The target is a CARD domain-containing protein from a fish of the Percomorphaceae, and its sequence may represent a single domain. The binding site spans helices and loops, centring on the largely acidic stretch from D29 to S38, flanked by L26 and by a surface bearing M54, K57 and K58.

Target sequence: MLFSVRSQFVDAVSDPVLNKMLDQLLQQDIINDEEKDSVATKTKADKARTLIDMVRKKGARASSDVIKLIRKLDVHLSEKLHLS

Starting antibody Fv: VH: QVQLQQSGPELVRPGASVKISCKASGYTLTAFSMNWVKQRPGQGLEWIGWILPYNDKTKYNEKFKGKATLTVDKSSSTAFMQLSSLTSEDSAVYFCATGQLRGKAYWGQGTTVTVSS VL: DIVMTQAAFSNPVTLGTSASISCRSSKSLLESGGLNLLYWYLQRPGQSPQLLIYRASNRASGVPDRFSGSGSGTDFALRISRVEAEDVGVYYCGQSLQGTRTFGTGTKLELK

The two are predicted to dock like this:
Amino acid sequence: MLFSVRSQFVDAVSDPVLNKMLDQLLQQDIINDEEKDSVATKTKADKARTLIDMVRKKGARASSDVIKLIRKLDVHLSEKLHLS
Amino acid sequence: QVQLQQSGPELVRPGASVKISCKASGYTLTAFSMNWVKQRPGQGLEWIGWILPYNDKTKYNEKFKGKATLTVDKSSSTAFMQLSSLTSEDSAVYFCATGQLRGKAYWGQGTTVTVSS
Amino acid sequence: DIVMTQAAFSNPVTLGTSASISCRSSKSLLESGGLNLLYWYLQRPGQSPQLLIYRASNRASGVPDRFSGSGSGTDFALRISRVEAEDVGVYYCGQSLQGTRTFGTGTKLELK
Repeated sequence: MLFSVRSQFVDAVSDPVLNKMLDQLLQQDIINDEEKDSVATKTKADKARTLIDMVRKKGARASSDVIKLIRKLDVHLSEKLHLS
Repeated sequence: QVQLQQSGPELVRPGASVKISCKASGYTLTAFSMNWVKQRPGQGLEWIGWILPYNDKTKYNEKFKGKATLTVDKSSSTAFMQLSSLTSEDSAVYFCATGQLRGKAYWGQGTTVTVSS
Repeated sequence: DIVMTQAAFSNPVTLGTSASISCRSSKSLLESGGLNLLYWYLQRPGQSPQLLIYRASNRASGVPDRFSGSGSGTDFALRISRVEAEDVGVYYCGQSLQGTRTFGTGTKLELK
């Protein structure tokens, strides 16, 4: 599911939402410290691409957890990506 | 049944290079970060750096920049560390270890490197 | 650089009693989400290190509940209730703030 929305996510997500997603993913032990640090980038688009690709390669559980976070943190983004 | 199996002991001359391997089995290599740690005889642990196997991103302890090079071969599920320009200060046991995730972290058995004239 | 300070030795302990090991960092280990990026490891004689505690207070998988971590910011402790013979070894704290790692110098736990 995350692969199919990758480009839309990258285009639509805000930097504040990305930062909140990273904090929550670390807190929920879905990513670790090295992985959060590795998403550090100067542009929103690079951060978003790195985050979604990293999560997708962790498997379906991590992908489902990220979808739940998008729904919680940004209802507008969730609707735009058709996440239900 | 997760295992990080490291290559055997190395006896090398000063100025040479050595490449240590760490083969992962029983888990998906790209799911965890991979760290390398140095321990000199009778001394504590010293972090060298990490690599993320899924995209080859690395981060190094400044002390080891130019000394250590971290790589991964995903097809063989093996991480590598090359140490260059070896001196007696590089004689140590070297461990590979995953980063913590979901309460789990795995360590290799260690590889002894001995630098002798 | 973040310096992690530990005493080299704990007081020797009697089997079945409690031990406490302290760790101090030169800089707060709180990260932007409010977690303390502090870890505890045990290295038994002749063995590789093993993770005991992550993020200051969470036990790693398979670690008995007699191990507990506490502290925040710069001051942390590992408590071992009902010390067993298998707990002998060197205990390291480590930090992972900003994606780098440093370890304390280790505290050796000895039986009386």

Antibody residues are prefixed VH or VL and numbered sequentially along each chain; unprefixed residues belong to the target. All structures and binding effects are computed, not measured. Each design is compared with the baseline, the best sequence so far.

The first design, VH R102→G in CDR-H3, has a predicted affinity matching the baseline. Arginine hydrogen-bonds to D29 through its backbone while lying near the like-charged R61. Glycine keeps that bond, suggesting that the main chain matters more here than the side chain.

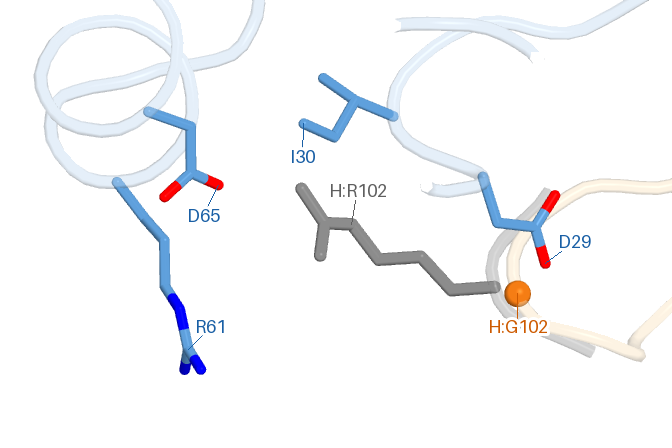
VH R102→G beside D29, I30, R61 and D65, with the old side chain in gray, the new in orange and target residues in blue. Here and below, any dashes link polar atoms that lie close in one sampled model; the text goes by what most predictions agree on, which may be fewer bonds.

Relative to the baseline, VL R101→H in CDR-L3 seems to leave predicted complex formation unaffected. The salt bridge to E34 gives way to a hydrogen bond and packing against the same residue. Nearby, VH S33 stops packing against E34, and the backbone of VL G99 replaces VL S96 in bonding to D33. A polar partner for E34 apparently suffices.

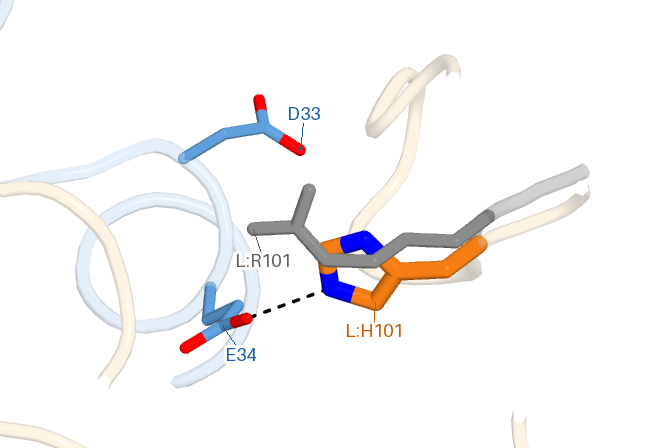
VL R101→H with D33 and E34.

With VL R101→D in place, predicted binding is far weaker than for the baseline. The model cannot place this complex reliably, so its contacts are unknown. Arginine and histidine can both donate hydrogen bonds to E34, whereas aspartate would probably repel it.

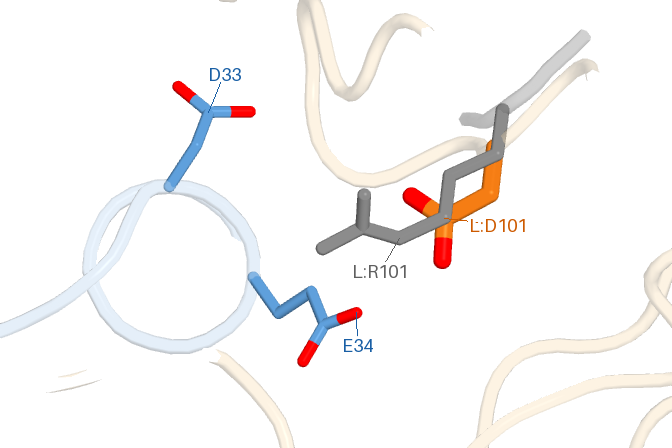
VL R101→D with D33 and E34.

The CDR-L1 variant VL E31→L has lower predicted affinity than the baseline. Although close to the acidic D23, glutamate forms a salt bridge with K36 and packs against L26; leucine merely grazes L26. VL R55 gains a bond to the Q27 backbone, but hydrogen bonds from VH S33 to N32 and from the CDR-H3 backbone to D29 disappear. The salt bridge may help seat the whole Fv.

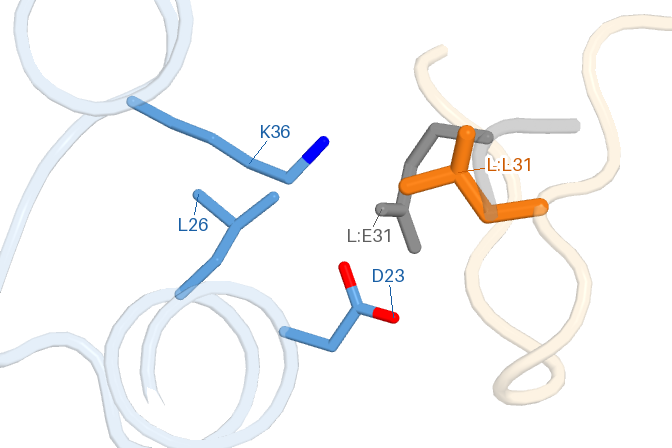
VL E31→L with D23, L26 and K36.

In the model, VH R102→F neither favors nor disfavors complex formation. Like glycine, phenylalanine preserves the backbone bond to D29, consistent with an undemanding position. Elsewhere, VH K57 bonds to the S38 backbone and VL R101 pairs with D33, while VL L37 loses its packing on D33.

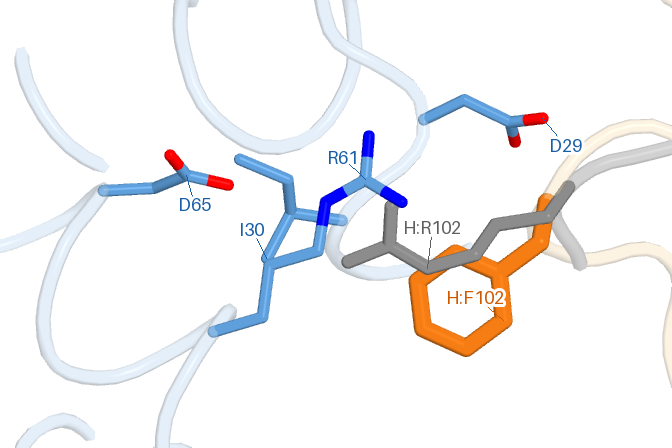
VH R102→F with D29, I30, R61 and D65.

With VH Q100→D in CDR-H3, binding is predicted to be weaker than for the baseline. Glutamine hydrogen-bonds to D29. Aspartate bonds to N32 through its backbone but sets a negative charge beside D29 and D33, and this repulsion probably accounts for the decline.

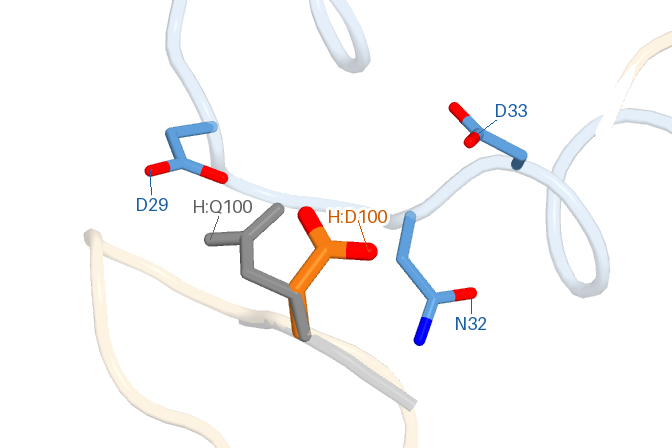
VH Q100→D with D29, N32 and D33.

The variant VH S33→R, in CDR-H1, shows a large drop in predicted affinity. Serine hydrogen-bonds to N32 and lies against E34, while the arginine design yields no trustworthy arrangement. A positive charge might seem suited to this acidic stretch, but there is probably no room for so long a side chain.

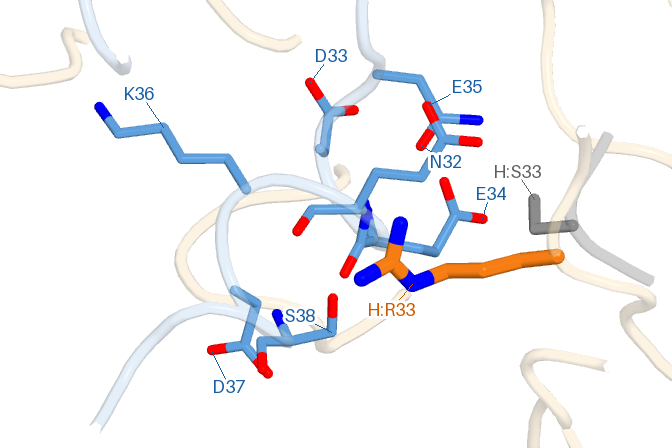
VH S33→R, superimposed on the earlier design's pose, with N32 through S38.

Relative to the baseline, VL R55→Y in CDR-L2 appears to leave modelled complex formation unchanged. Arginine packs against L26, bonds to its backbone and forms a salt bridge with D29, whereas tyrosine only brushes L26, D29 and N32. The contacts do not explain why this loss costs so little.

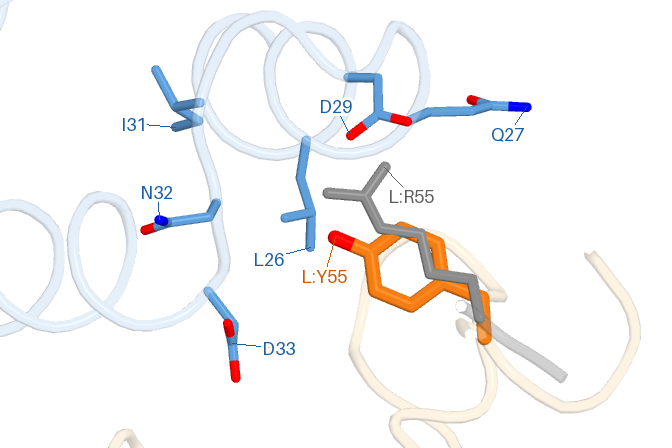
VL R55→Y with L26, D29, N32 and neighboring residues.

With VH K57→D in CDR-H2, predicted binding is stronger than for the baseline. Lysine simply rests against S38, while aspartate hydrogen-bonds to it and forms a salt bridge with K42. The reversal appears to suit a locally positive edge of the site, and this design becomes the baseline.

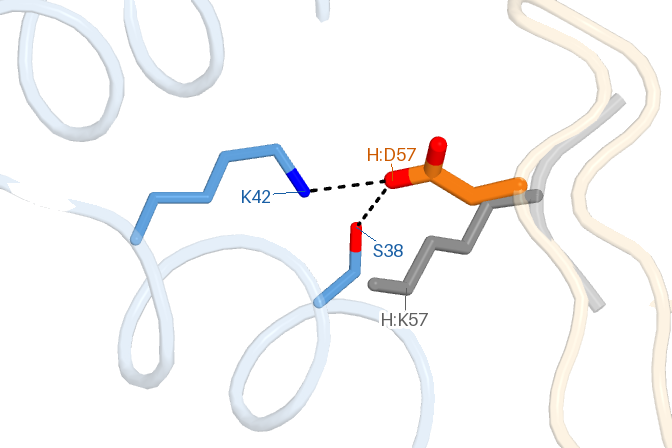
VH K57→D with S38 and K42.

The variant VH Q100→R matches this baseline in predicted affinity. A salt bridge to D29 replaces glutamine's hydrogen bond, and the backbone bond to N32 is lost. VH S33 and VL Y39 gain contacts with E35 and D33, respectively, but VH L52 loses its packing on E35 and VH L101 on I30 and I31. These changes may cancel, although arginine, unlike aspartate, is electrostatically compatible with D29.

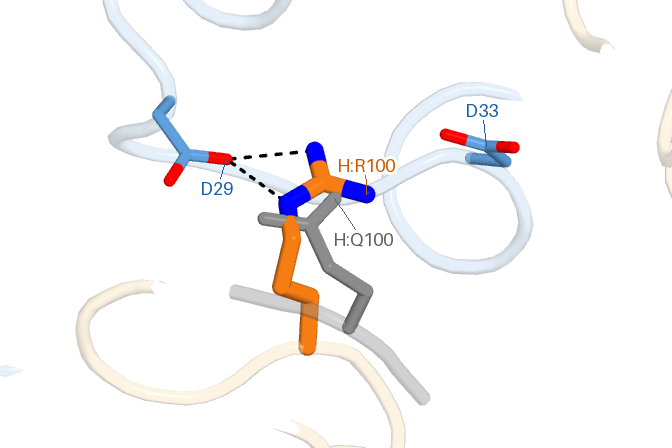
VH Q100→R with D29 and D33.

Relative to the baseline, VH F32→V in CDR-H1 is predicted to favor complex formation. Phenylalanine makes no persistent target contact, and valine only skims N32, E35 and K58. However, the VH S33 backbone now bonds to E35, and VH Y54 to the T50 backbone. The benefit may be indirect, with the smaller residue letting neighboring loops settle against the target. The mutation joins VH K57→D in the baseline.

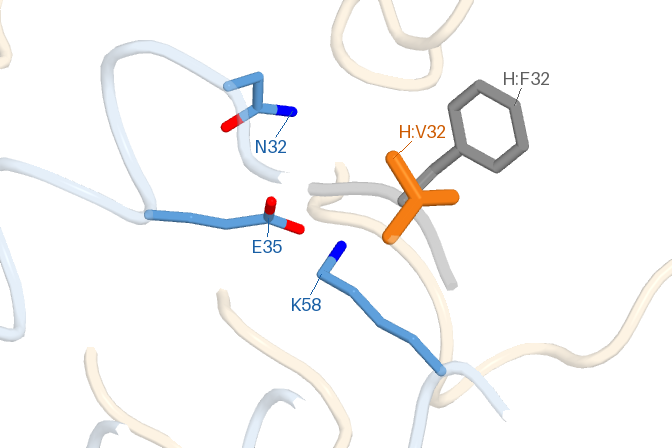
VH F32→V with N32, E35 and K58.

With VL Q98→N in CDR-L3, predicted binding is about the same as for the baseline. Both amides make only glancing contact with D37, so shortening the side chain presumably sacrifices little.

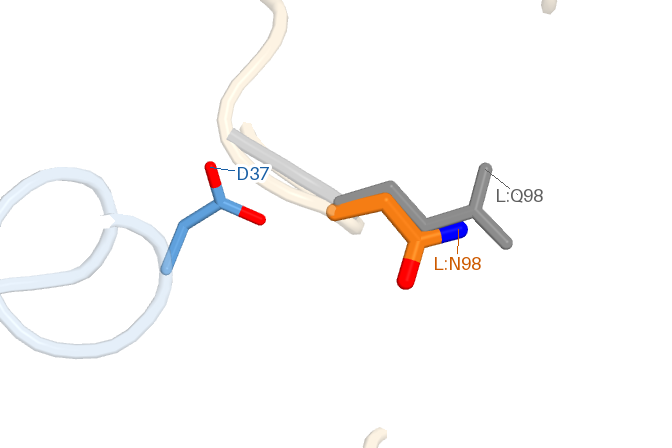
VL Q98→N with D37.

The CDR-H1 variant VH A31→S likewise equals the baseline in computed affinity. Both residues hydrogen-bond to K58 through the backbone, and the added hydroxyl finds no target partner.

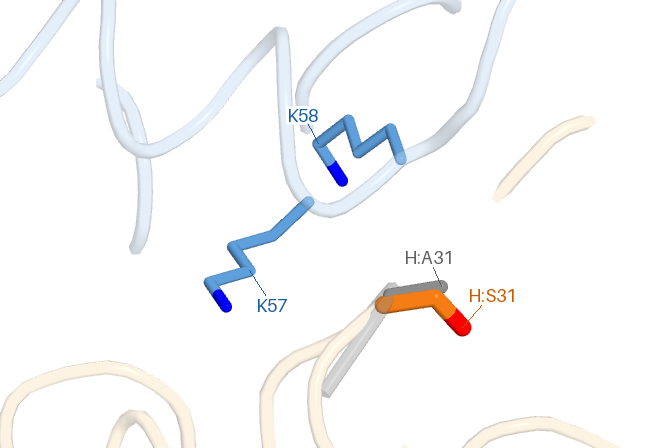
VH A31→S with K57 and K58.

VH L101→I, in CDR-H3, seems to leave predicted complex formation as it is. Leucine packs against I30, I31 and N32, and isoleucine retains the contacts with I31 and N32. Either aliphatic shape appears adequate, with I30 the dispensable partner.

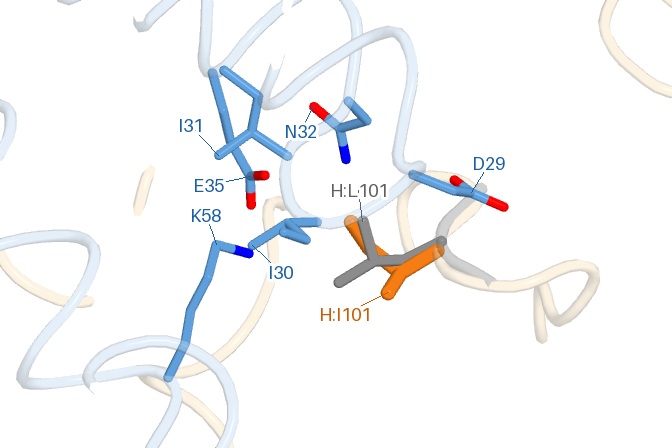
VH L101→I with I30, I31, N32 and neighboring residues.

With VL Q98→K in place, modelled binding remains similar to the baseline. Lysine could in principle pair with D37, but it stays as peripheral as glutamine and asparagine. An opposite charge nearby does not guarantee a salt bridge.

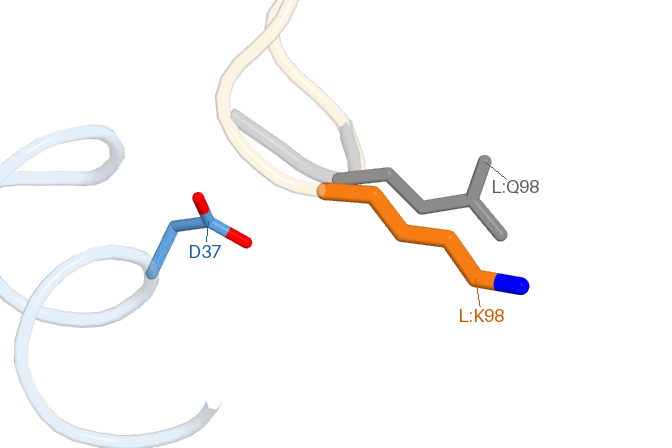
VL Q98→K with D37.

The CDR-H3 variant VH G99→E has decreased predicted affinity relative to the baseline. Glycine lightly contacts N32 and E34. Glutamate makes a backbone bond to N32, but VH Q100 loses its bond to D29 and VH L101 its packing against I31 and N32. Added bulk and negative charge near E34 may displace the loop.

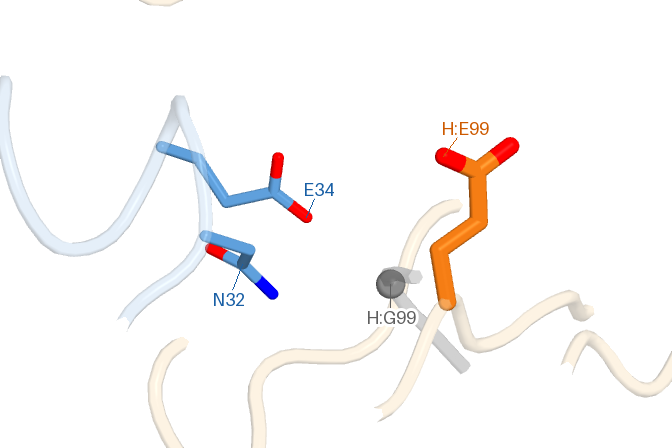
VH G99→E with N32 and E34.

On the current baseline, VH R102→G seems to leave predicted complex formation unaffected. In this background arginine forms a salt bridge with D65, which glycine gives up while keeping the backbone bond to D29. That salt bridge apparently contributes little.

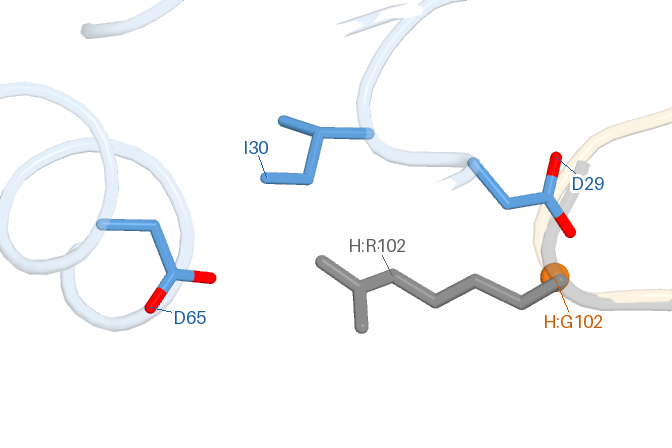
VH R102→G with D29, I30 and D65.

With VH Y54→F in CDR-H2, predicted binding is stronger than for the baseline. Removing the hydroxyl eliminates the bond to the T50 backbone, while the ring still packs against D53, M54 and K57. The contacts alone do not explain the gain, though the bond may not repay the cost of stripping water from the hydroxyl. The mutation is retained.

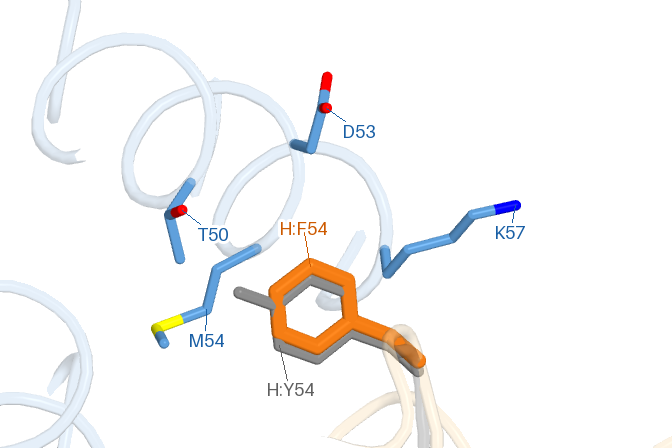
VH Y54→F with T50, D53, M54 and K57.

The best design overall is VH F32→V/Y54→F/K57→D with VL unchanged. Its predicted binding is far better than that of the starting Fv, and its interface is modelled with confidence.

Final sequence: VH: QVQLQQSGPELVRPGASVKISCKASGYTLTAVSMNWVKQRPGQGLEWIGWILPFNDDTKYNEKFKGKATLTVDKSSSTAFMQLSSLTSEDSAVYFCATGQLRGKAYWGQGTTVTVSS VL: DIVMTQAAFSNPVTLGTSASISCRSSKSLLESGGLNLLYWYLQRPGQSPQLLIYRASNRASGVPDRFSGSGSGTDFALRISRVEAEDVGVYYCGQSLQGTRTFGTGTKLELK

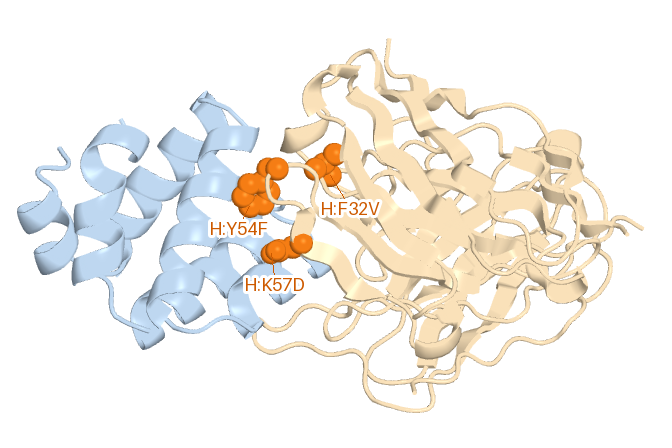
The final complex, with the target in pale blue, the binder in pale orange and side chains that differ from the start as orange spheres.

The predictions favor a binder that surrounds the acidic D29–E34 stretch with hydrogen-bond donors: arginine or histidine at VL 101, glutamine or arginine at VH 100, and a small serine at VH 33. VH N35, VL Y39 and VL S96 also bond to this stretch, although they are not varied here. Acidic side chains are favored where they meet target lysines, at VL 31 for K36 and VH 57 for K42. Nonpolar residues complete the interface, with leucine or isoleucine at VH 101 against I31, phenylalanine at VH 54 against M54, and valine preferred to phenylalanine at VH 32.

VH 31 and VH 102, which act mainly through the backbone, tolerate the substitutions tried, as do VL 55 and VL 98. The predictions argue against negative charge at VH 100 or VL 101, glutamate in place of glycine at VH 99, a bulky arginine at VH 33, and leucine in place of the K36 partner at VL 31.